User: How can a small protein grip a mostly helical surface where greasy side chains lie among lysines and arginines? The target is the ATP-cone domain of the transcriptional repressor NrdR from Brucella abortus.

Target sequence: LMVVKKSGRRVPFDRDKLTRSIEVALRKRDVDSERVERAISGIVRQLESAGEAEVTSDEIGRLAMDALKGIDDIAYIRFASVYRNFSKAVD

Starting minibinder, 65 residues: QKIYELDPRTTFYFRQRDGRRYVVLVDEEGNREVVPVKDPPEEVARLLKEYMEELKRLGLYDDPV

Folding the sequences together gives this model.
């Protein structure tokens, strides 16, 4: 699975990088680690089930935000504040 | 109303409605994200600022995924 960055650059999907970003967003939050692992696995399964060879970093970010919205309000805000692709902003 | 700068392109402020607190994130283009929060405004602001600094230290700020 390849990730297409906003620059147009293509890199292999890095589960560890996604995991680290989510864990930093949950820093100092009281959230069960098993729940976090399930969220990350769920994102990976969604990406794999789409069956595409490529995915945008924007789509991965949206999946991460959706997962965090169900887990912790601060973690969601943290991730969303870095990822500025709101649903109605279309070029 | 107090407006906080999170980074050069993102500001946020708090809103209270029907006894519930919300954060409103505003990007450089004026797009808004409204999120309910449980924590007091000063704590939310601190947690968000600490997060931005941590991301910069880790190299994740511009490319989190």
């Amino acid at each position: 699975l390849m990730v297409v960055k906003k620059s147009g650059r293509r890199v292999p999907f890095d589960r560890d990088k996604l995991t680290r970003s989510i864990e930093v967003a949950l820093r100092k939050r009281d959230v069960d680690s098993e729940r976090v692992e399930r969220a990350i696995s769920g994102i990976v399964r969604q990406l794999e089930s789409a069956g595409e060879a490529e995915v945008t970093s924007d789509e991965i970010g949206r999946l991460a935000m959706d997962a965090l919205k169900g887990i912790d309000d601060i973690a969601y805000i943290r991730f969303a504040s870095v990822y500025r692709n709101f649903s109605k902003a279309v070029d | 109303q107090k407006i906080y700068e999170l980074d050069p392109r993102t500001t946020f402020y708090f809103r209270q409605r029907d006894g519930r607190r919300y954060v409103v994130l505003v990007d450089e283009e004026g797009n808004r994200e409204v999120v309910p929060v449980k924590d007091p405004p000063e704590e939310v602001a601190r947690l968000l600022k600490e997060y931005m600094e941590e991301l910069k230290r880790l190299g994740l700020y511009d490319d989190p995924v």

Expert: It has to cover nonpolar surface while leaving nearby charges with water or a partner. The structures here are computed, as is every verdict on whether a change strengthens, weakens or maintains binding; nothing is measured. Each step alters the working design, the best so far, and only beneficial steps are carried forward.

User: What does L60V do, in the loop after the binder's helix?

Expert: It is predicted to be neutral. Leucine rests against target K17 and R20, whereas the shorter valine holds no lasting contact, so that reach seems dispensable.

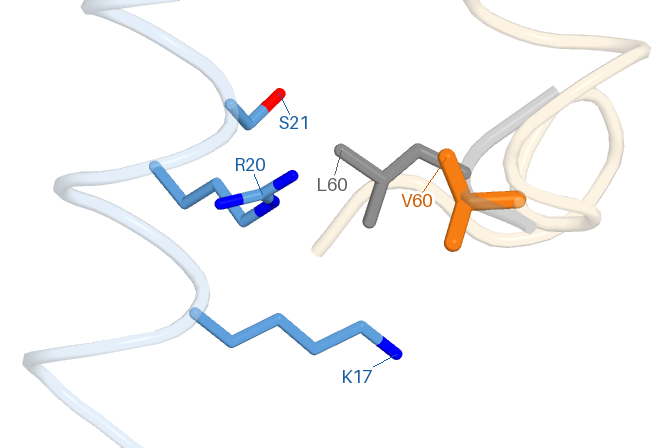
L60V near target K17, R20 and S21, with the old side chain gray, the new one orange and target residues blue. In every panel, a dashed line is a polar contact in that particular model; the text counts only contacts that most of the models share.

User: And L6H, on the first strand?

Expert: The prediction is neutral. Leucine only grazes target S81, while histidine lies against it and forms a hydrogen bond. That bond may merely repay the cost of taking polar groups out of water.

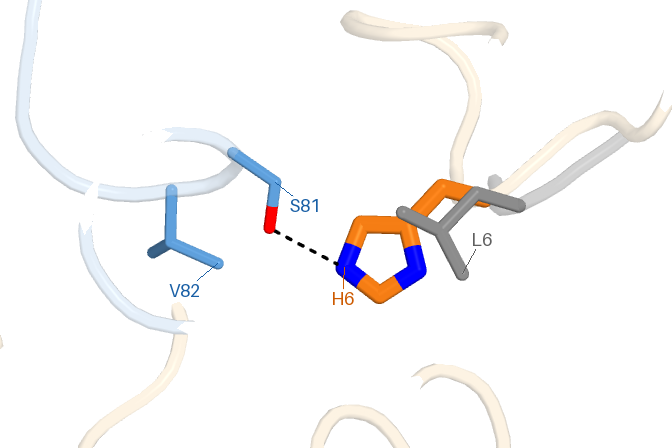
L6H beside target S81 and V82.

User: What about D39V/E54V, in a loop and the helix?

Expert: Together they are predicted to be neutral. Binder position 39 gives up a salt bridge to target R29, escapes the like charge of D73 and meets I74. Position 54 loses its salt bridge to target R27 but still touches it and V24. Nonpolar contact plausibly offsets the lost charge pairs.

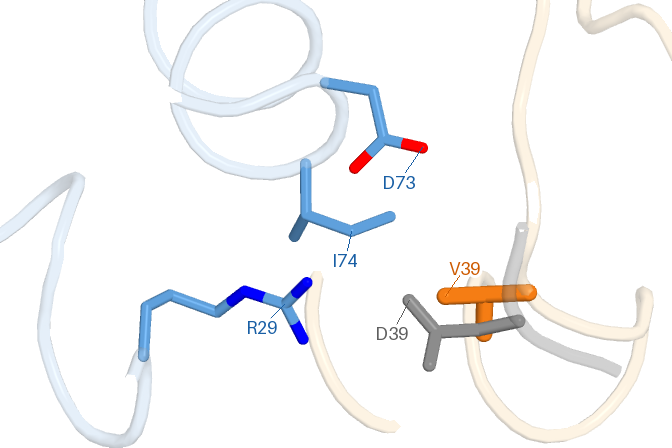
D39V among target R29, D73 and I74.

User: How does the charge reversal R46E fare, in the helix?

Expert: It comes out neutral in the prediction. Arginine sits near the positive target K28; glutamate removes that repulsion but finds no stable partner. Water may already screen these charges.

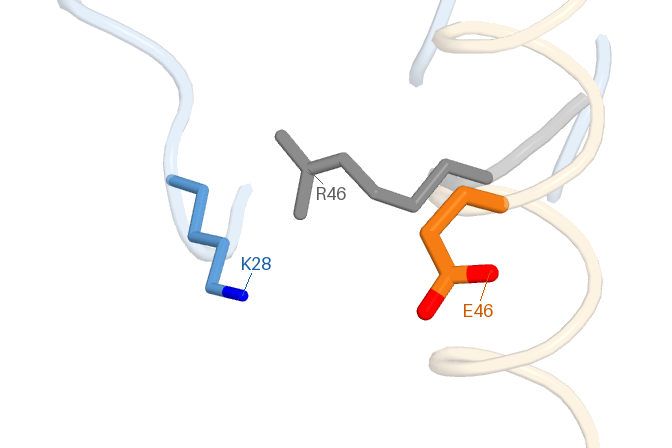
R46E near target K28.

User: And Y51R, further along the helix?

Expert: This change is predicted to be deleterious. Tyrosine spans two target helices, touching V24 and A25 on one and R78 and V82 on the other. Arginine instead lies along target A25 and R27, hydrogen bonding to the backbone of V24 and R27, and binder L47 loses its backbone hydrogen bond with target R78. A flexible cation apparently cannot fill the space as the ring does.

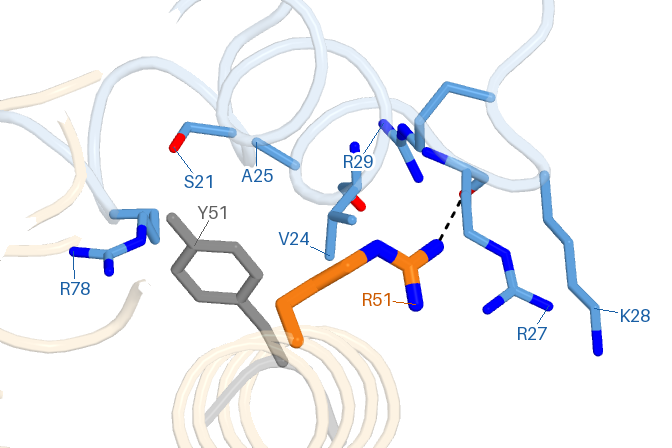
Y51R among target V24, A25, R27 and R78.

User: What happens with E54Q, also in the helix?

Expert: A neutral result is predicted. Glutamine stays against target V24 and replaces the salt bridge to R27 with a hydrogen bond, suggesting that this position needs no charge.

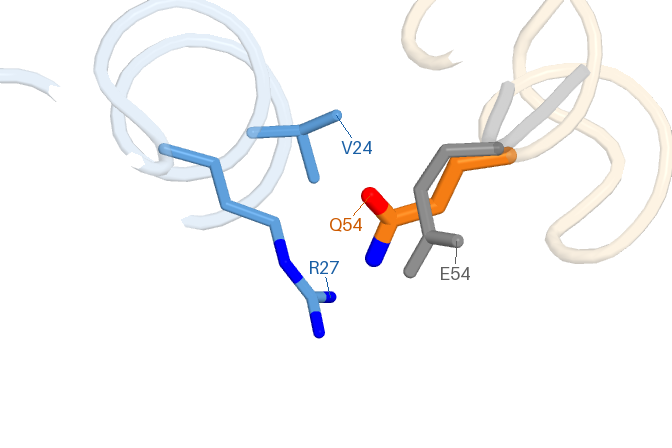
E54Q beside target V24 and R27.

User: And L6F/L58H, on the first strand and the helix?

Expert: The pair is predicted to be neutral. Phenylalanine loses leucine's faint touch on target S81, and histidine gives up the contact with target R20. Elsewhere binder E29 pairs with target K88, while binder L55 leaves target V82. Neither replaced leucine looks essential.

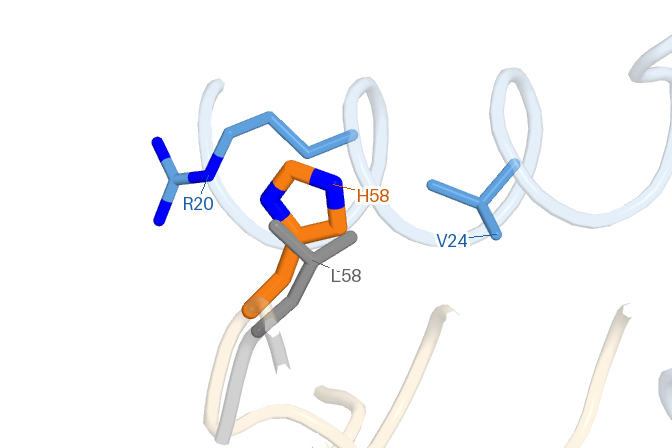
L58H near target R20 and V24.

User: What of E33V/E54S, on the fourth strand and the helix?

Expert: Removing both acids is predicted to be neutral. Valine keeps contact with target F86 but loses Y76, hydrogen bond included. Serine only skims target V24 and R27, with no salt bridge. These polar links appear to add little net benefit.

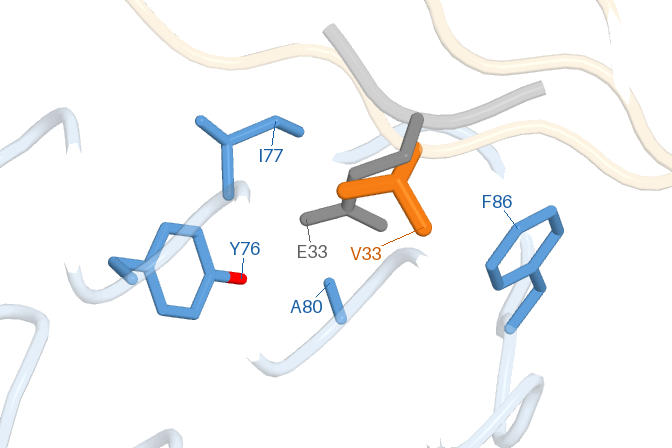
E33V near target Y76, I77 and F86.

User: How about V23K/V65W, on the third strand and at the C terminus?

Expert: That step is predicted to be deleterious. Lysine loses valine's nonpolar contact with target I77. Tryptophan keeps target S57 and I60 and reaches others, including F13, L18, F79 and Y83, but the backbone hydrogen bond to K5 goes. The binder shifts, parting its V35 from target Y76 and I77. Either the charge or the bulk could be responsible.

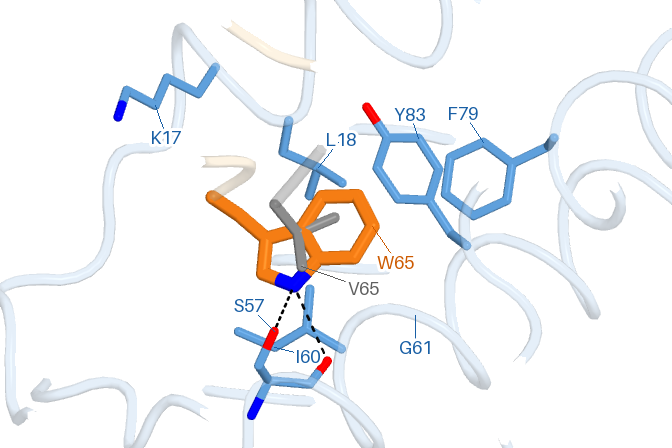
V65W among target L18, S57, I60, F79 and Y83.

User: And L47Q/L58I, both in the helix?

Expert: Their predicted effect is neutral. Glutamine preserves leucine's contact with target I74 and the backbone hydrogen bond with R78, adding another bond to that arginine. Isoleucine leaves target R20 and just brushes V24. Glutamine's methylenes may stand in for leucine.

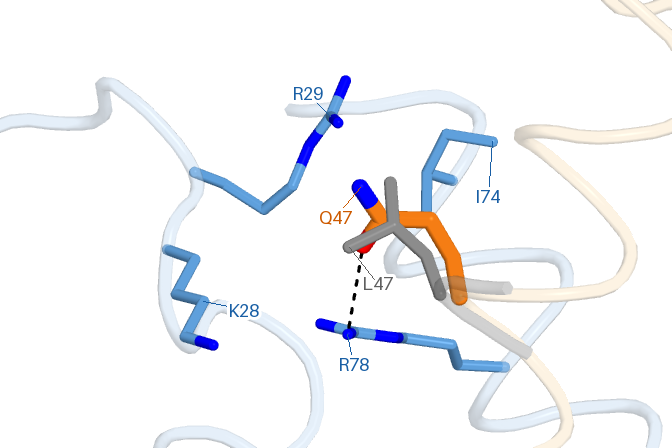
L47Q among target K28, R29, I74 and R78.

User: What does Y51Q/V65S do, in the helix and at the C terminus?

Expert: The prediction is deleterious. Glutamine retains target A25 and R78 but loses V24 and V82. Serine retains target I60 but loses S57 and the backbone hydrogen bond to K5. Given Y51R, the missing ring is a likely cause, though serine may share the blame.

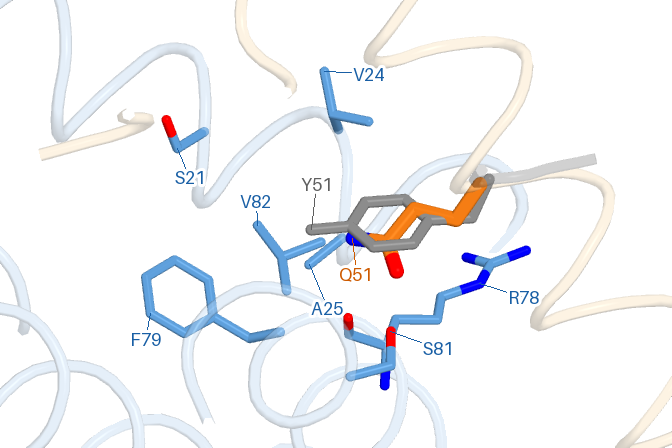
Y51Q among target V24, A25, R78 and V82.

User: And D63Y, in the binder's tail?

Expert: It is predicted to be neutral. Aspartate forms salt bridges with target K5 and K17, whereas tyrosine settles against S21, F79, V82 and Y83. Binder P64 also loses its backbone hydrogen bond with target S21. Aromatic burial seems to be an even trade for these polar links.

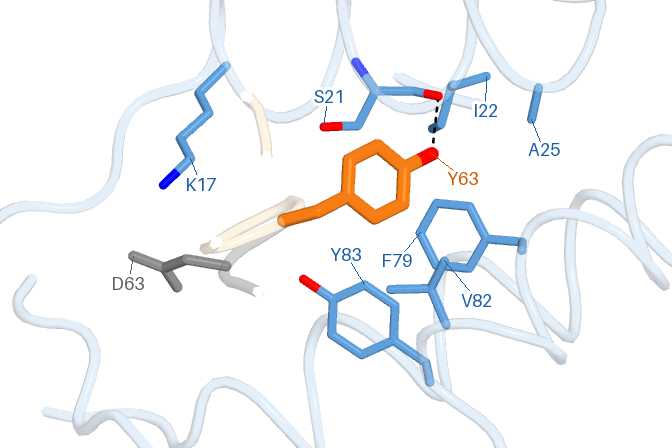
D63Y among target K17, S21, F79, V82 and Y83.

User: What about T10D, on the second strand?

Expert: Neutral is the prediction. Aspartate sits more closely against target S81 than threonine does, but gains no salt bridge that might reward its charge.

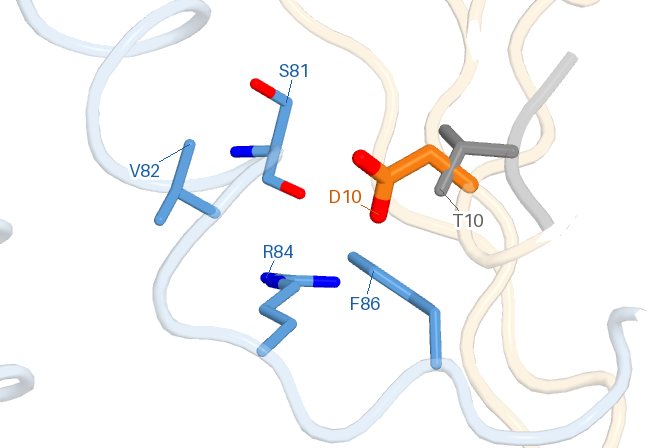
T10D near target S81 and R84.

User: And P64V, in the tail?

Expert: This is also predicted to be neutral. Valine keeps the backbone hydrogen bond with target S21 and adds contact with F79 and Y83. Losing proline's rigidity might cancel that gain.

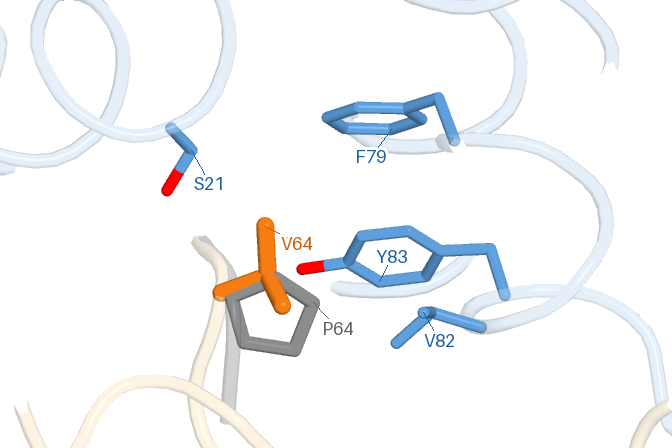
P64V beside target S21, F79 and Y83.

User: How do the loop changes R9P/K38T fare?

Expert: They are predicted to be neutral together. Proline removes a positive charge near target R84, while threonine loses the backbone hydrogen bond with target D73. The effects may cancel, or both may be small.

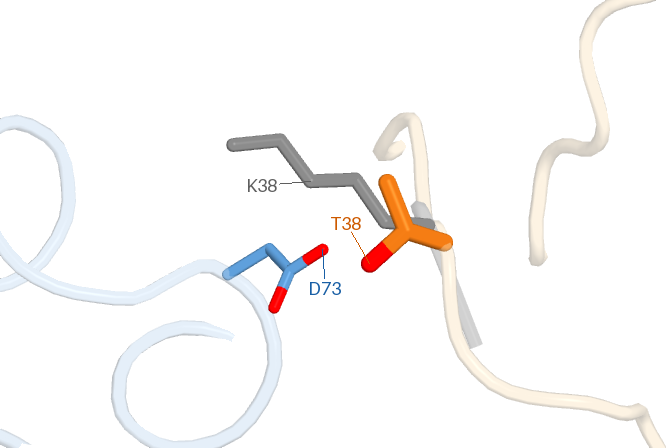
K38T beside target D73.

User: What does D7N do, on the first strand?

Expert: It is predicted to be beneficial and joins the working design. Aspartate has no lasting target contact, but asparagine hydrogen bonds to the backbone of target S81. Its amide can donate to a carbonyl, as a carboxylate cannot, which plausibly explains the gain. Binder L6, V37 and L47 also settle against target S81, D73 and K28 respectively, while binder L55 eases away from target V82.

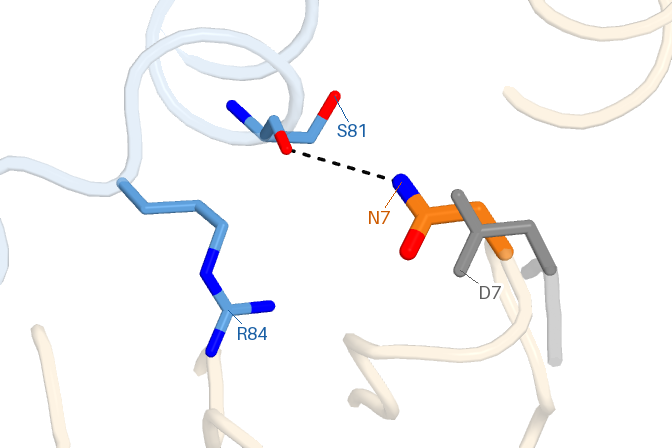
D7N near target S81 and R84.

User: And A45V, in the helix?

Expert: Against the design carrying D7N, it is predicted to be neutral. Neither alanine nor valine engages the target. Small adjustments elsewhere, including binder M52 and L55 meeting target V82, bring no net advantage.

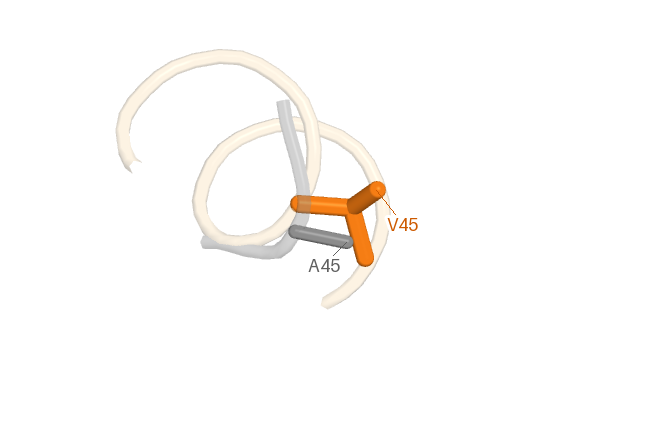
A45V, with no target residue close enough to be drawn.

User: What about L48A/E54Q, both in the helix?

Expert: This pair is predicted to be deleterious. Leucine nestles against target I77 and R78, while alanine scarcely reaches R78. Glutamine again trades the salt bridge to target R27 for a hydrogen bond. Since E54Q alone is neutral in the starting design, the lost leucine bulk is the likelier cause.

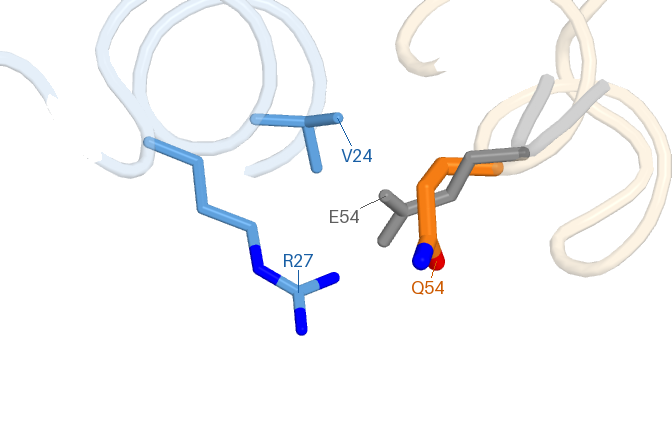
E54Q near target V24 and R27.

User: And R32E/L55V, on the fourth strand and the helix?

Expert: The step is predicted to be strongly beneficial, and both changes enter the working design. Arginine only grazes target F86 and S87, and glutamate has no stable partner; valine, like leucine, just brushes target V24 and V82. These direct contacts do not explain the gain.

Elsewhere, target R84 gains a salt bridge with binder E33 and is no longer near binder R9, which now meets target N85. Binder M52 regains target V82, while binder L25 and D27 leave target F86. A more negative binder may suit this basic surface, but neither change can be credited alone.

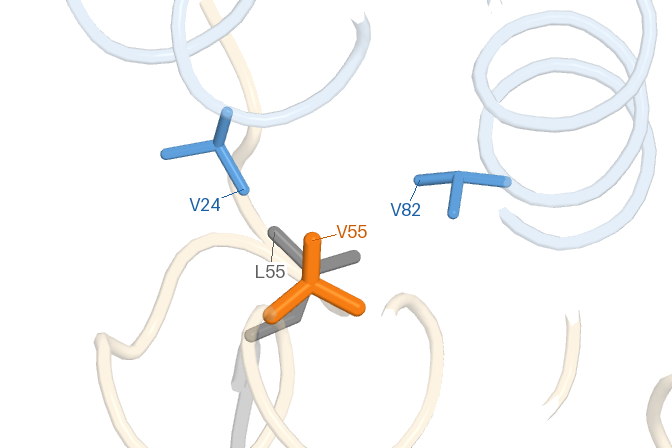
L55V near target V24 and V82.

User: Which design ranks highest overall?

Expert: The one carrying D7N/R32E/L55V, predicted to be far better than the start.

Its sequence: QKIYELNPRTTFYFRQRDGRRYVVLVDEEGNEEVVPVKDPPEEVARLLKEYMEEVKRLGLYDDPV

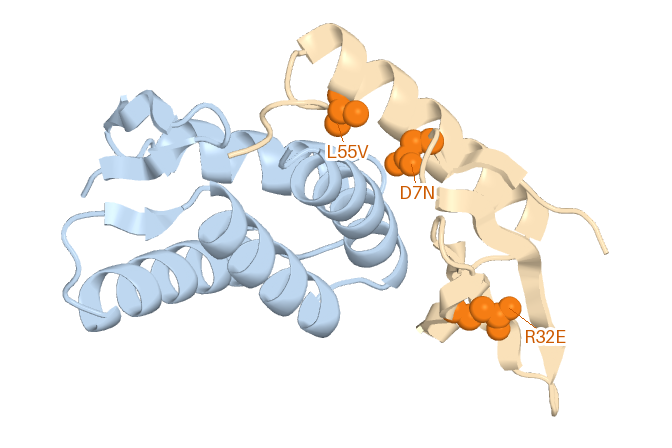
The whole final complex, with the target pale blue, the binder pale orange and the side chains changed by D7N/R32E/L55V as orange spheres.

User: So what does this target want from a binder?

Expert: The predictions favor a nonpolar core: an aromatic ring at binder position 51 between target V24, A25, R78 and V82, and probably leucine-sized bulk at 48 against target I77 and R78. Binder V23, L25, V35 and V44 extend that cover over target I74, Y76 and I77. Around the core, they favor a hydrogen bond donor at binder position 7 for the backbone of target S81, and glutamate at 32 together with valine at 55.

Binder positions 6, 54, 58, 60, 63 and 64 tolerate substitution, and extra contacts there bring no predicted reward. The changes to avoid are those that replace the ring at 51 with a flexible polar chain and, on the evidence of paired changes, those that shrink 48 or combine a charge at 23 with a bulky residue at 65.